Minibinder variants against a GCN5 family acetyltransferase

The target is a GCN5 family acetyltransferase from Gammaproteobacteria.

Target sequence: MDVRHANESDFSEITEILNHYIVNTDARYFESEPISLESRKIWLAKFGQQTPHQMFVAVENNELLGFCCSQPYRPESAYDKTIEVSVYISPKSTSSGVGSLLYKHLFESLDAFDLHRAIAGIALPNDVSVSFHKKFNFKQVGIFDEYGLKNDKFISAIWLQKKL

Starting binder sequence: YKLSLEEFLQALERLARAFEEEISKIEDPAERFKALVRLFYAGGTYPFDKELVRAAAEALGLDAAALDSLLEEIEAEQ

Here is the predicted structure of the unmutated complex.
């Protein structure tokens, strides 16, 4: 298993993974419909290597096992040293430790930038993701109870913070 | 977040590669630049930065004054 920065050839597989989670789970609750590759390309092209906004992919046998990214929390300058992180594992993956290797590479790369906090929001229930983030030294900040609405279902989310 | 000129130019290059089929059909360099800037801001991740766009146009050897209508269009959408 190899971890590297995402590139344009990965965008189709990344889009497919995201659409799986959008359609079949609550994990990406702020999107209710699958997104076309064309629309997703705009978002994906903003991740780079010489910016705190990065995306890594995990690959084995020419198959994308998962990805993670860091992105702005919000556009206002008050949040410039805070990044929002997420990790998504391919539903086809049978490998263990994919998320851990992805986050290891991401946080090592982020050391080069003047960042202060990372945050992650996780739709509930998702004990696996919550435990995984706590293993990476995230601590719970709070739970937004039923604050999202997707497919006529209210979605709760736990928010966690890691000191950088 | 305020992008550096280098970060912005690199993002436009990644957009050009991601949309190579569409962008390669635009022969005029100024029109290619305008298309890429529209794509970049369509996603809403970064606040519109008029001076950054002008600096990028100048770095690419384009007439920044010819961009006024584009800049007004994007600013109105913010």
């Amino acid at each position: 298993m190899d971890v590297r920065h995402a590139n344009e050839s990965d965008f189709s597989e990344i889009t497919e993974i995201l659409n799986h989670y959008i359609v079949n789970t609550d994990a990406r609750y702020f999107e209710s419909e699958p997104i076309s590759l064309e629309s997703r390309k705009i978002w994906l092209a903003k991740f780079g290597q010489q910016t705190p906004h990065q995306m890594f992919v995990a690959v084995e046998n020419n198959e994308l096992l998962g990805f993670c990214c860091s992105q702005p929390y919000r556009p206002e300058s008050a949040y410039d040293k805070t990044i929002e992180v997420s990790v998504y594992i391919s539903p086809k993956s049978t490998s263990s430790g994919v998320g851990s290797l992805l986050y290891k590479h991401l946080f090592e790369s982020l050391d080069a930038f003047d960042l202060h906090r990372a945050i992650a929001g996780i739709a509930l229930p998702n004990d696996v993701s919550v435990s995984f983030h706590k293993k990476f030294n995230f601590k719970q900040v709070g739970i937004f109870d039923e604050y999202g609405l997707k497919n006529d279902k209210f979605i709760s989310a736990i928010w966690l913070q890691k000191k950088l | 977040y305020k992008l550096s000129l280098e970060e912005f130019l690199q993002a436009l290059e990644r957009l050009a590669r991601a949309f190579e089929e569409e962008i390669s059909k635009i022969e005029d360099p100024a029109e290619r630049f305008k298309a890429l800037v529209r794509l970049f801001y369509a996603g809403g991740t970064y606040p519109f930065d008029k001076e950054l766009v002008r600096a990028a146009a100048e770095a690419l050897g384009l007439d920044a004054a010819a961009l006024d209508s584009l800049l007004e269009e994007i600013e109105a959408e913010q």

All structures and effects on binding described here are computed estimates, and none has been measured.

1. The starting design is the current lead, and the first variant has leucine in place of its Tyr1. This loop tyrosine lies against the target's Pro52, His53 and Asp80, and its backbone hydrogen bonds to Pro75 and Asp80. The mutation is predicted to impair binding. Leucine keeps the backbone bond to Pro75 but rests on the target's Pro72 and Pro75, giving up the other partners, and binder Glu7 loses its hydrogen bond to target Thr51. The smaller side chain probably cannot span the surface that the ring covers.

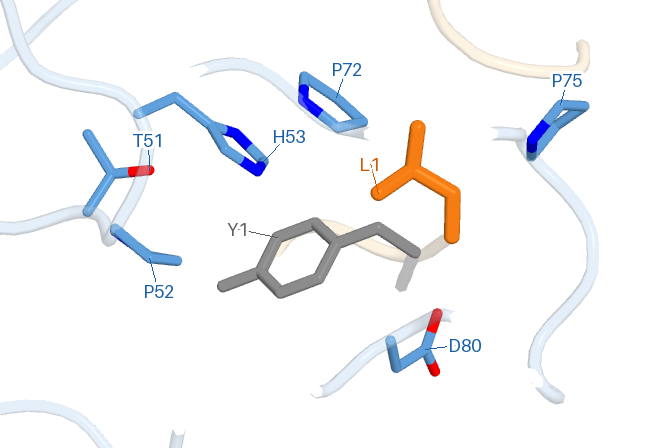
Leucine (orange) in place of binder Tyr1 (gray), with target residues in blue, including Pro52, His53, Pro72, Pro75 and Asp80. In every panel, a dashed line is a polar contact in that particular model; some don't hold up in repeat predictions, and the text doesn't count them.

2. This variant has lysine in place of Leu3, a binder loop residue with no lasting contact with the target. Predicted affinity decreases. The lysine only grazes the target's Lys46, Thr51 and His53, while binder Tyr1 loses its backbone bond to target Pro75 and its packing against Asp80. A positive charge near Lys46 may be unfavorable and may unsettle the binder's N-terminal loop.

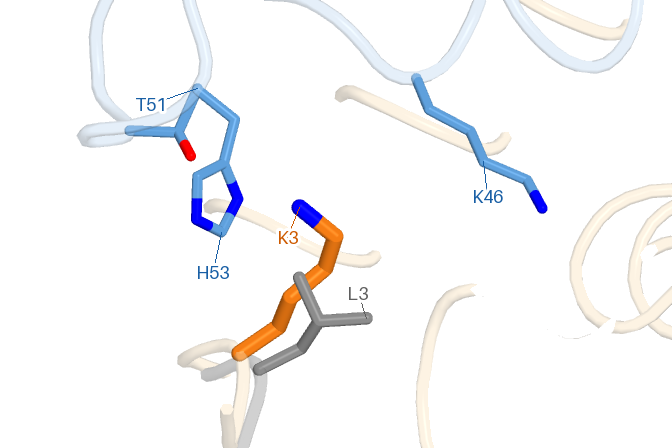
Lysine in place of binder Leu3, with target Lys46, Thr51 and His53.

3. Tyrosine goes in place of Phe40, which sits in the binder's second helix, leans on the target's Lys46 and hydrogen bonds to it through the backbone. Predicted binding is weaker. Tyrosine makes the same contacts, although binder Tyr1 no longer packs against target Asp80 and binder Arg14 loses its bond to the Lys46 backbone. The added polar hydroxyl may fit poorly, but the local contacts do not explain the result.

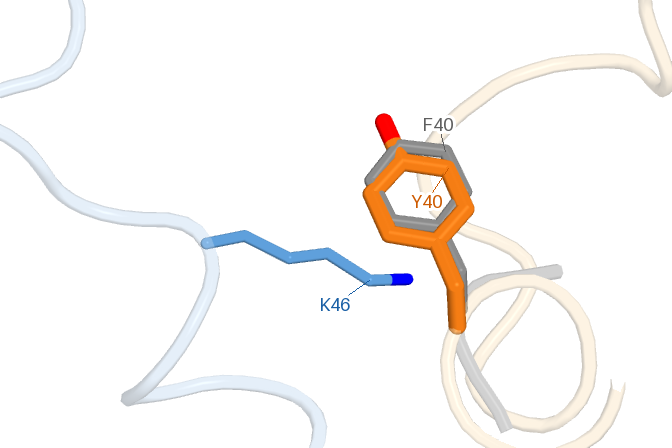
Tyrosine in place of binder Phe40, with target Lys46.

4. Glutamate in place of Phe40 puts a negative charge where the binder's ring meets the target's Lys46. The mutation is predicted to be severely damaging. The binder can no longer be placed reliably on the target, so new contacts cannot be read. Despite the opposite charge nearby, this position seems to need a nonpolar ring, perhaps to cover the lysine's hydrocarbon stem or to support the binder's own fold.

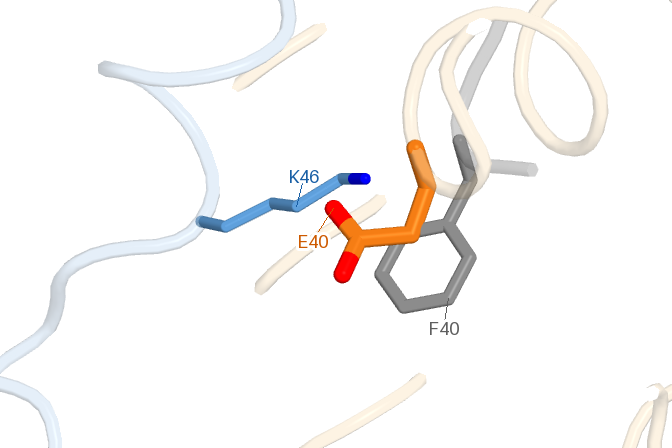
Glutamate in place of binder Phe40, with target Lys46, shown with the variant overlaid on the current lead's pose.

5. The variant carries tyrosine in place of Leu39, a residue of the binder's second helix that rests against the target's Ile42. Predicted affinity is lower. Tyrosine still meets Ile42, but binder Tyr1 loses its bond to target Pro75 and its packing against Asp80, and binder Glu7 loses its bond to target Thr51. The bulkier ring may shift the binder enough to loosen these other contacts.

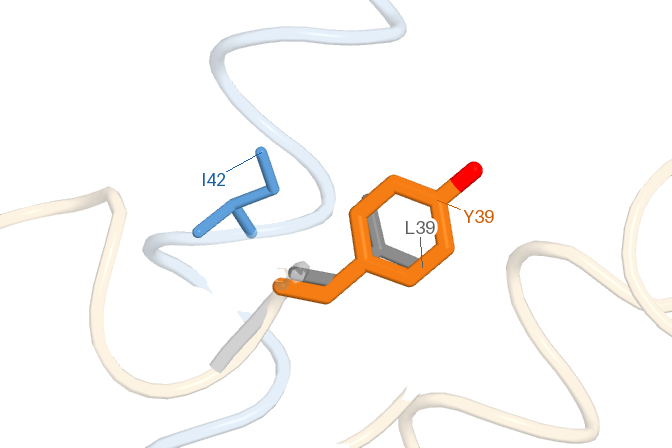
Tyrosine in place of binder Leu39, with target Ile42.

6. Asparagine goes in place of Phe19, whose ring extends from the binder's first helix onto Glu38, Lys41 and Ile42 of a target helix. Predicted affinity decreases sharply. No dependable bound arrangement emerges. A small polar side chain presumably cannot replace the broad ring that covers Ile42 and the nonpolar parts of its charged neighbors.

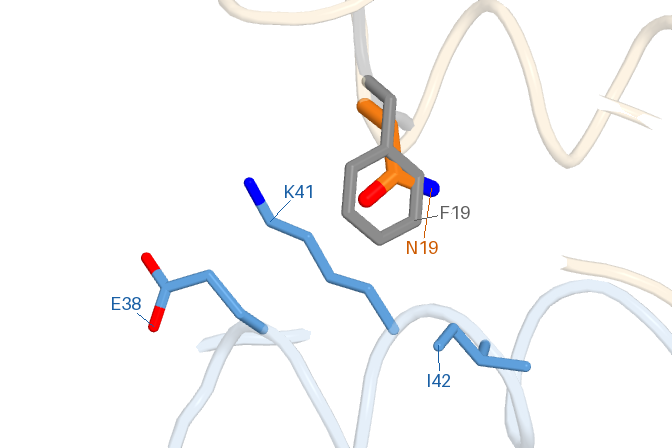
Asparagine in place of binder Phe19, with target Glu38, Lys41 and Ile42.

7. This variant has glutamate in place of Thr45, a binder loop residue in contact with the target's Lys46 and Pro72. The mutation is predicted to improve binding, and the variant becomes the current lead. Glutamate leaves Pro72 but stays against Lys46 and forms a salt bridge with it. The charge pairing probably outweighs the accompanying losses: binder Tyr46 stops packing against target His53 and Pro72, and binder Arg14 gives up its bond to the Lys46 backbone.

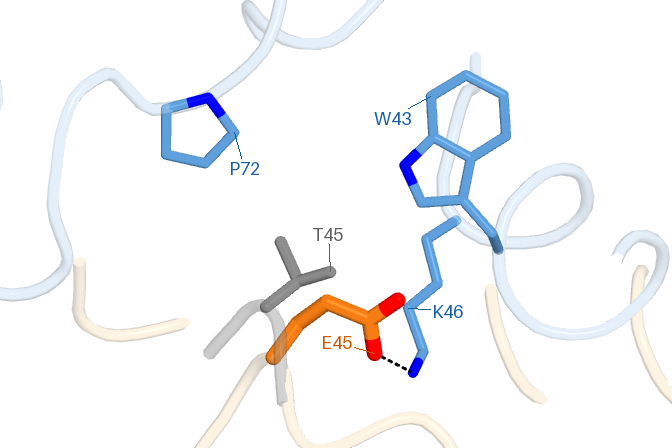
Glutamate in place of binder Thr45, with target Trp43, Lys46 and Pro72.

8. With Glu45 retained, the binder receives glutamate in place of Leu39, which in the current lead only brushes the target's Ile42. Predicted binding is weaker. The new glutamate makes marginal contact with Ile42 and target Lys46 and forms no salt bridge. Binder Ala18 leaves target Phe11, and binder Tyr46 trades its packing on Lys46 for target His53 and Pro72. An unpaired charge is likely a poor substitute for leucine beside a hydrophobic residue.

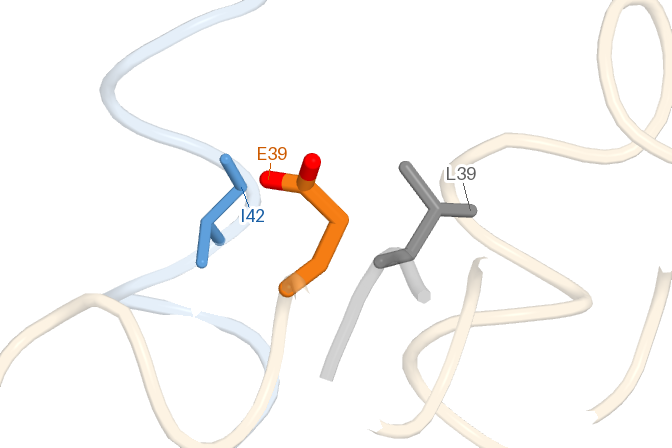
Glutamate in place of binder Leu39, with target Ile42.

9. Valine goes in place of Ala11, a residue of the binder's first helix that lightly touches the target's Ala45. Predicted affinity increases, and this variant, carrying both Val11 and Glu45, becomes the current lead. Valine packs against the target's Lys46, with no contacts lost elsewhere. Its extra methyl groups probably fill space that alanine leaves open, adding nonpolar contact to a lysine already held by charge.

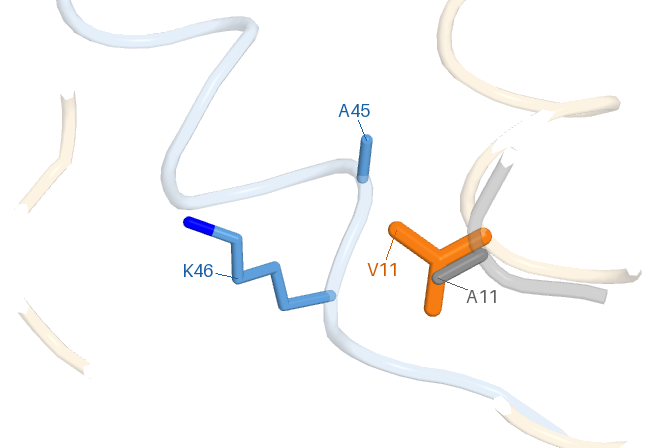
Valine in place of binder Ala11, with target Ala45 and Lys46.

10. The mutation here is leucine in place of Phe19, the binder ring lying across the target's Glu38, Lys41 and Ile42. Predicted binding is much weaker. As with asparagine, the binder's position on the target becomes uncertain. Hydrophobic character alone appears insufficient, which suggests that the size and flat shape of phenylalanine matter.

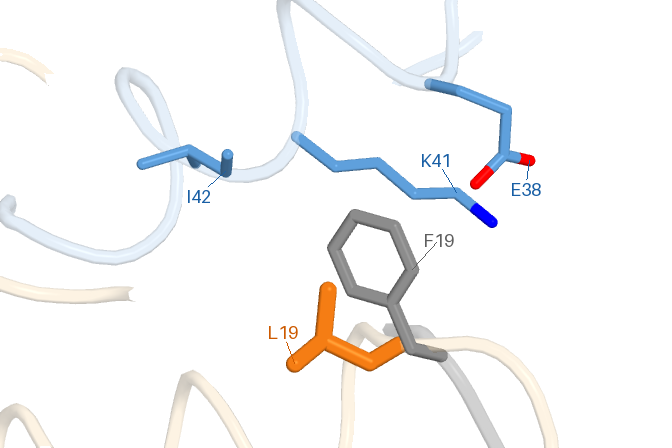
Leucine in place of binder Phe19, with target Glu38, Lys41 and Ile42.

11. Lysine in place of Leu3 returns, now in the binder carrying Val11 and Glu45, where the leucine still has no stable target partner. The mutation is predicted to impair binding. Lysine again skims the target's Lys46, Thr51 and His53. Binder Tyr46 regains contact with target His53 and Pro72, but binder Arg17 and Ala18 lose their packing on target Glu8 and Phe11, respectively. The same outcome in both backgrounds is consistent with an unwelcome positive charge near Lys46.

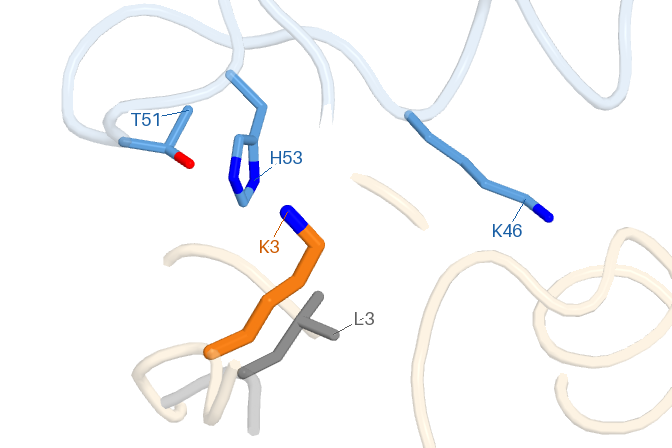
Lysine in place of binder Leu3, shown with the target's Lys46, Thr51 and His53.

12. This variant has threonine in place of Glu27, a binder loop residue that makes no consistent contact with the target. The mutation is predicted to be tolerated, with about the same affinity, and it is not carried forward. Threonine does not engage the target either, so the change in size and charge probably goes unfelt at the interface.

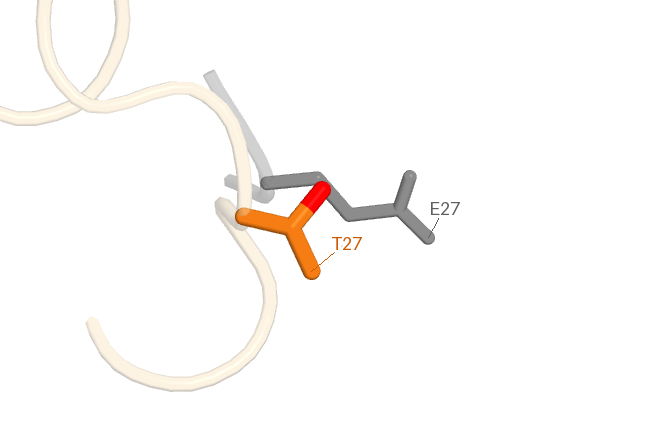
Threonine in place of binder Glu27, with no target residue near enough to be drawn.

13. Methionine goes in place of binder Leu39, which in the current lead sits against the target's Ile42. Predicted affinity is lower. Methionine keeps that contact, and binder Tyr46 picks up target His53 and Pro72. However, binder Tyr1 loses its backbone bond to target Pro75, and binder Arg17 and Ala18 stop packing against target Glu8 and Phe11. Leucine's compact, branched shape may seat the binder better than a longer, flexible chain does.

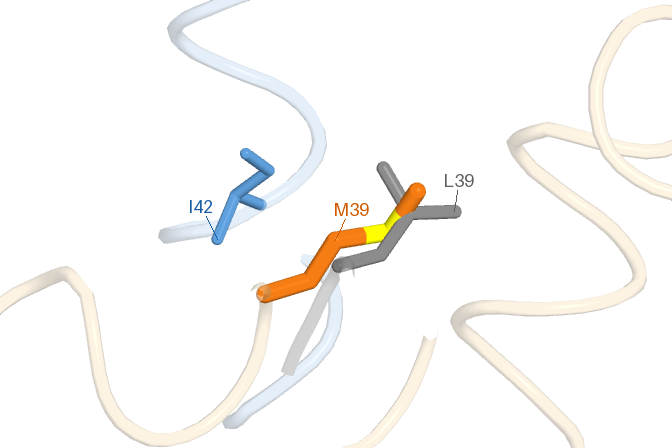
Methionine in place of binder Leu39, with target Ile42.

14. The variant carries glutamate in place of Pro47, a binder loop residue without a persistent target contact. The mutation is predicted to be highly damaging. Glutamate reaches the target's Pro75 and Glu76, and binder Glu7 and Tyr46 gain contacts with target Gln50 and His53, respectively. Meanwhile Glu7 loses its bond to target Thr51, and the first helix loses packing at target Glu8 and Phe11. Repulsion from Glu76, loss of the proline's hold on the loop's shape, or both could be responsible.

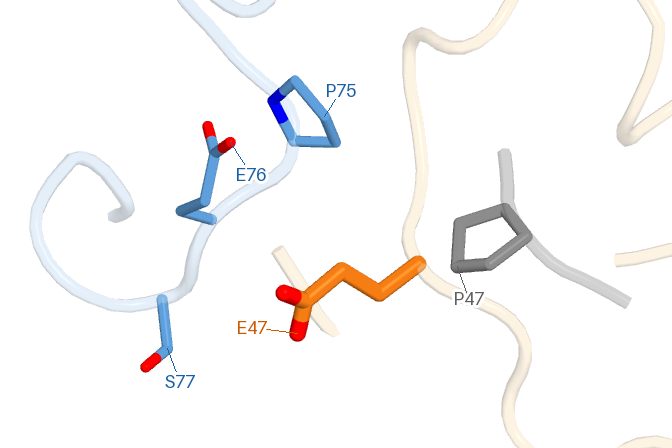
Glutamate in place of binder Pro47, with target Pro75, Glu76 and Ser77.

15. Proline goes in place of Leu39, the residue in the binder's second helix that meets the target's Ile42. Predicted affinity decreases greatly. Proline still touches Ile42, and binder Tyr46 gains target His53 and Pro72, but binder Val11, Arg17 and Ala18 lose their packing on target Lys46, Glu8 and Phe11, respectively. Proline lacks the backbone hydrogen used in helical bonding, so it probably distorts the second helix and displaces the first.

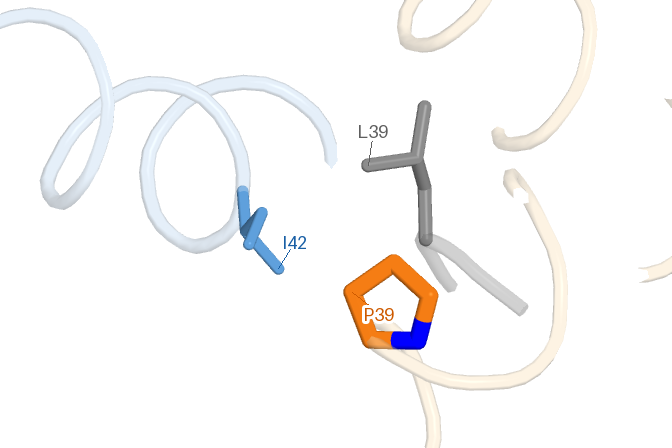
Proline in place of binder Leu39, with target Ile42.

16. This variant has valine in place of Ala18, a residue of the binder's first helix that nestles against the target's Phe11 and Lys41 and bonds to Lys41 through its backbone. The mutation is predicted to impair binding. Valine keeps the Lys41 contacts but meets target Glu8 instead of Phe11. Binder Tyr1 and Glu7 lose their bonds to target Pro75 and Thr51, although new contacts form at target Gln50 and His53. The space beside Phe11 may be too tight for a branched side chain.

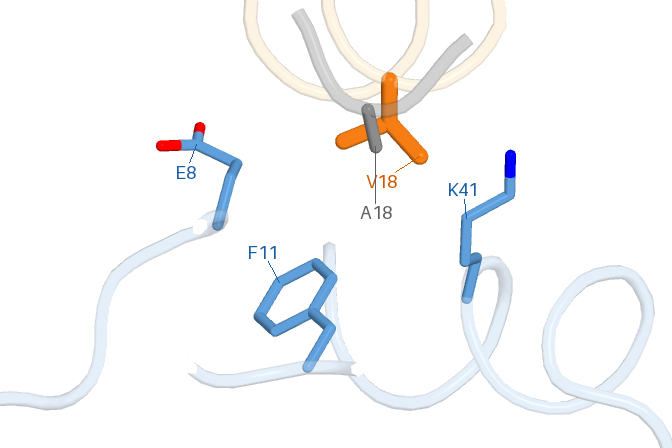
Valine in place of binder Ala18, with target Glu8, Phe11 and Lys41.

The best design overall is variant 9, with valine in place of Ala11 and glutamate in place of Thr45. Its predicted binding is much stronger than that of the starting design, and its interface is modelled with confidence.

Final binder sequence: YKLSLEEFLQVLERLARAFEEEISKIEDPAERFKALVRLFYAGGEYPFDKELVRAAAEALGLDAAALDSLLEEIEAEQ

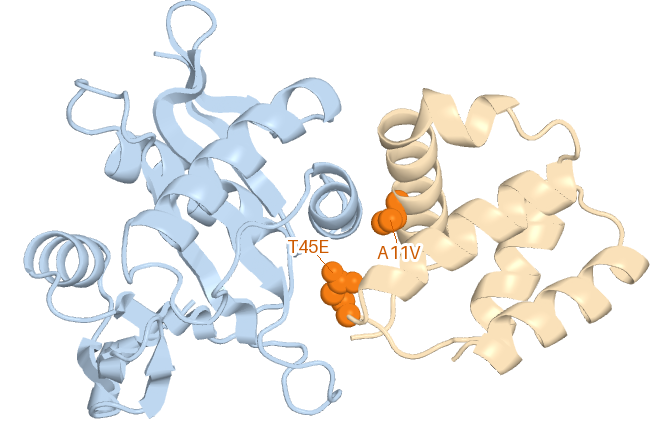
The final complex, with the target in pale blue, the binder in pale orange and the mutated side chains, Val11 and Glu45, as orange spheres.

The predictions favor a binder that surrounds the target's Lys46. Glutamate at binder position 45 pairs with its charge, while valine at 11, phenylalanine at 40 and the binder's Tyr46 pack around it. Placement of the acid matters, since glutamate at 39 or 40 lowers predicted affinity. Around the target's Ile42, the preferred binder residues are a large aromatic phenylalanine at 19 and a branched leucine at 39, and even the nonpolar substitutes tried fall short. Beside the target's Phe11, a small alanine at binder position 18 is favored over valine.

At the edges of the site, the predictions prefer tyrosine to leucine at binder position 1, against the target's Pro52 and His53. Binder Glu7, Gln10, Arg14 and Arg17 supply polar contacts and Leu15 rests on target Ala45, though no variant tests these positions. The changes to avoid are removing the rings at binder positions 19 and 40, adding a hydroxyl at 40, and introducing proline at 39, lysine at 3 or glutamate at 47. Those at 3 and 47 suggest that even a loop position with no regular target contact can matter, whether by shaping the loop or by bringing like charges together.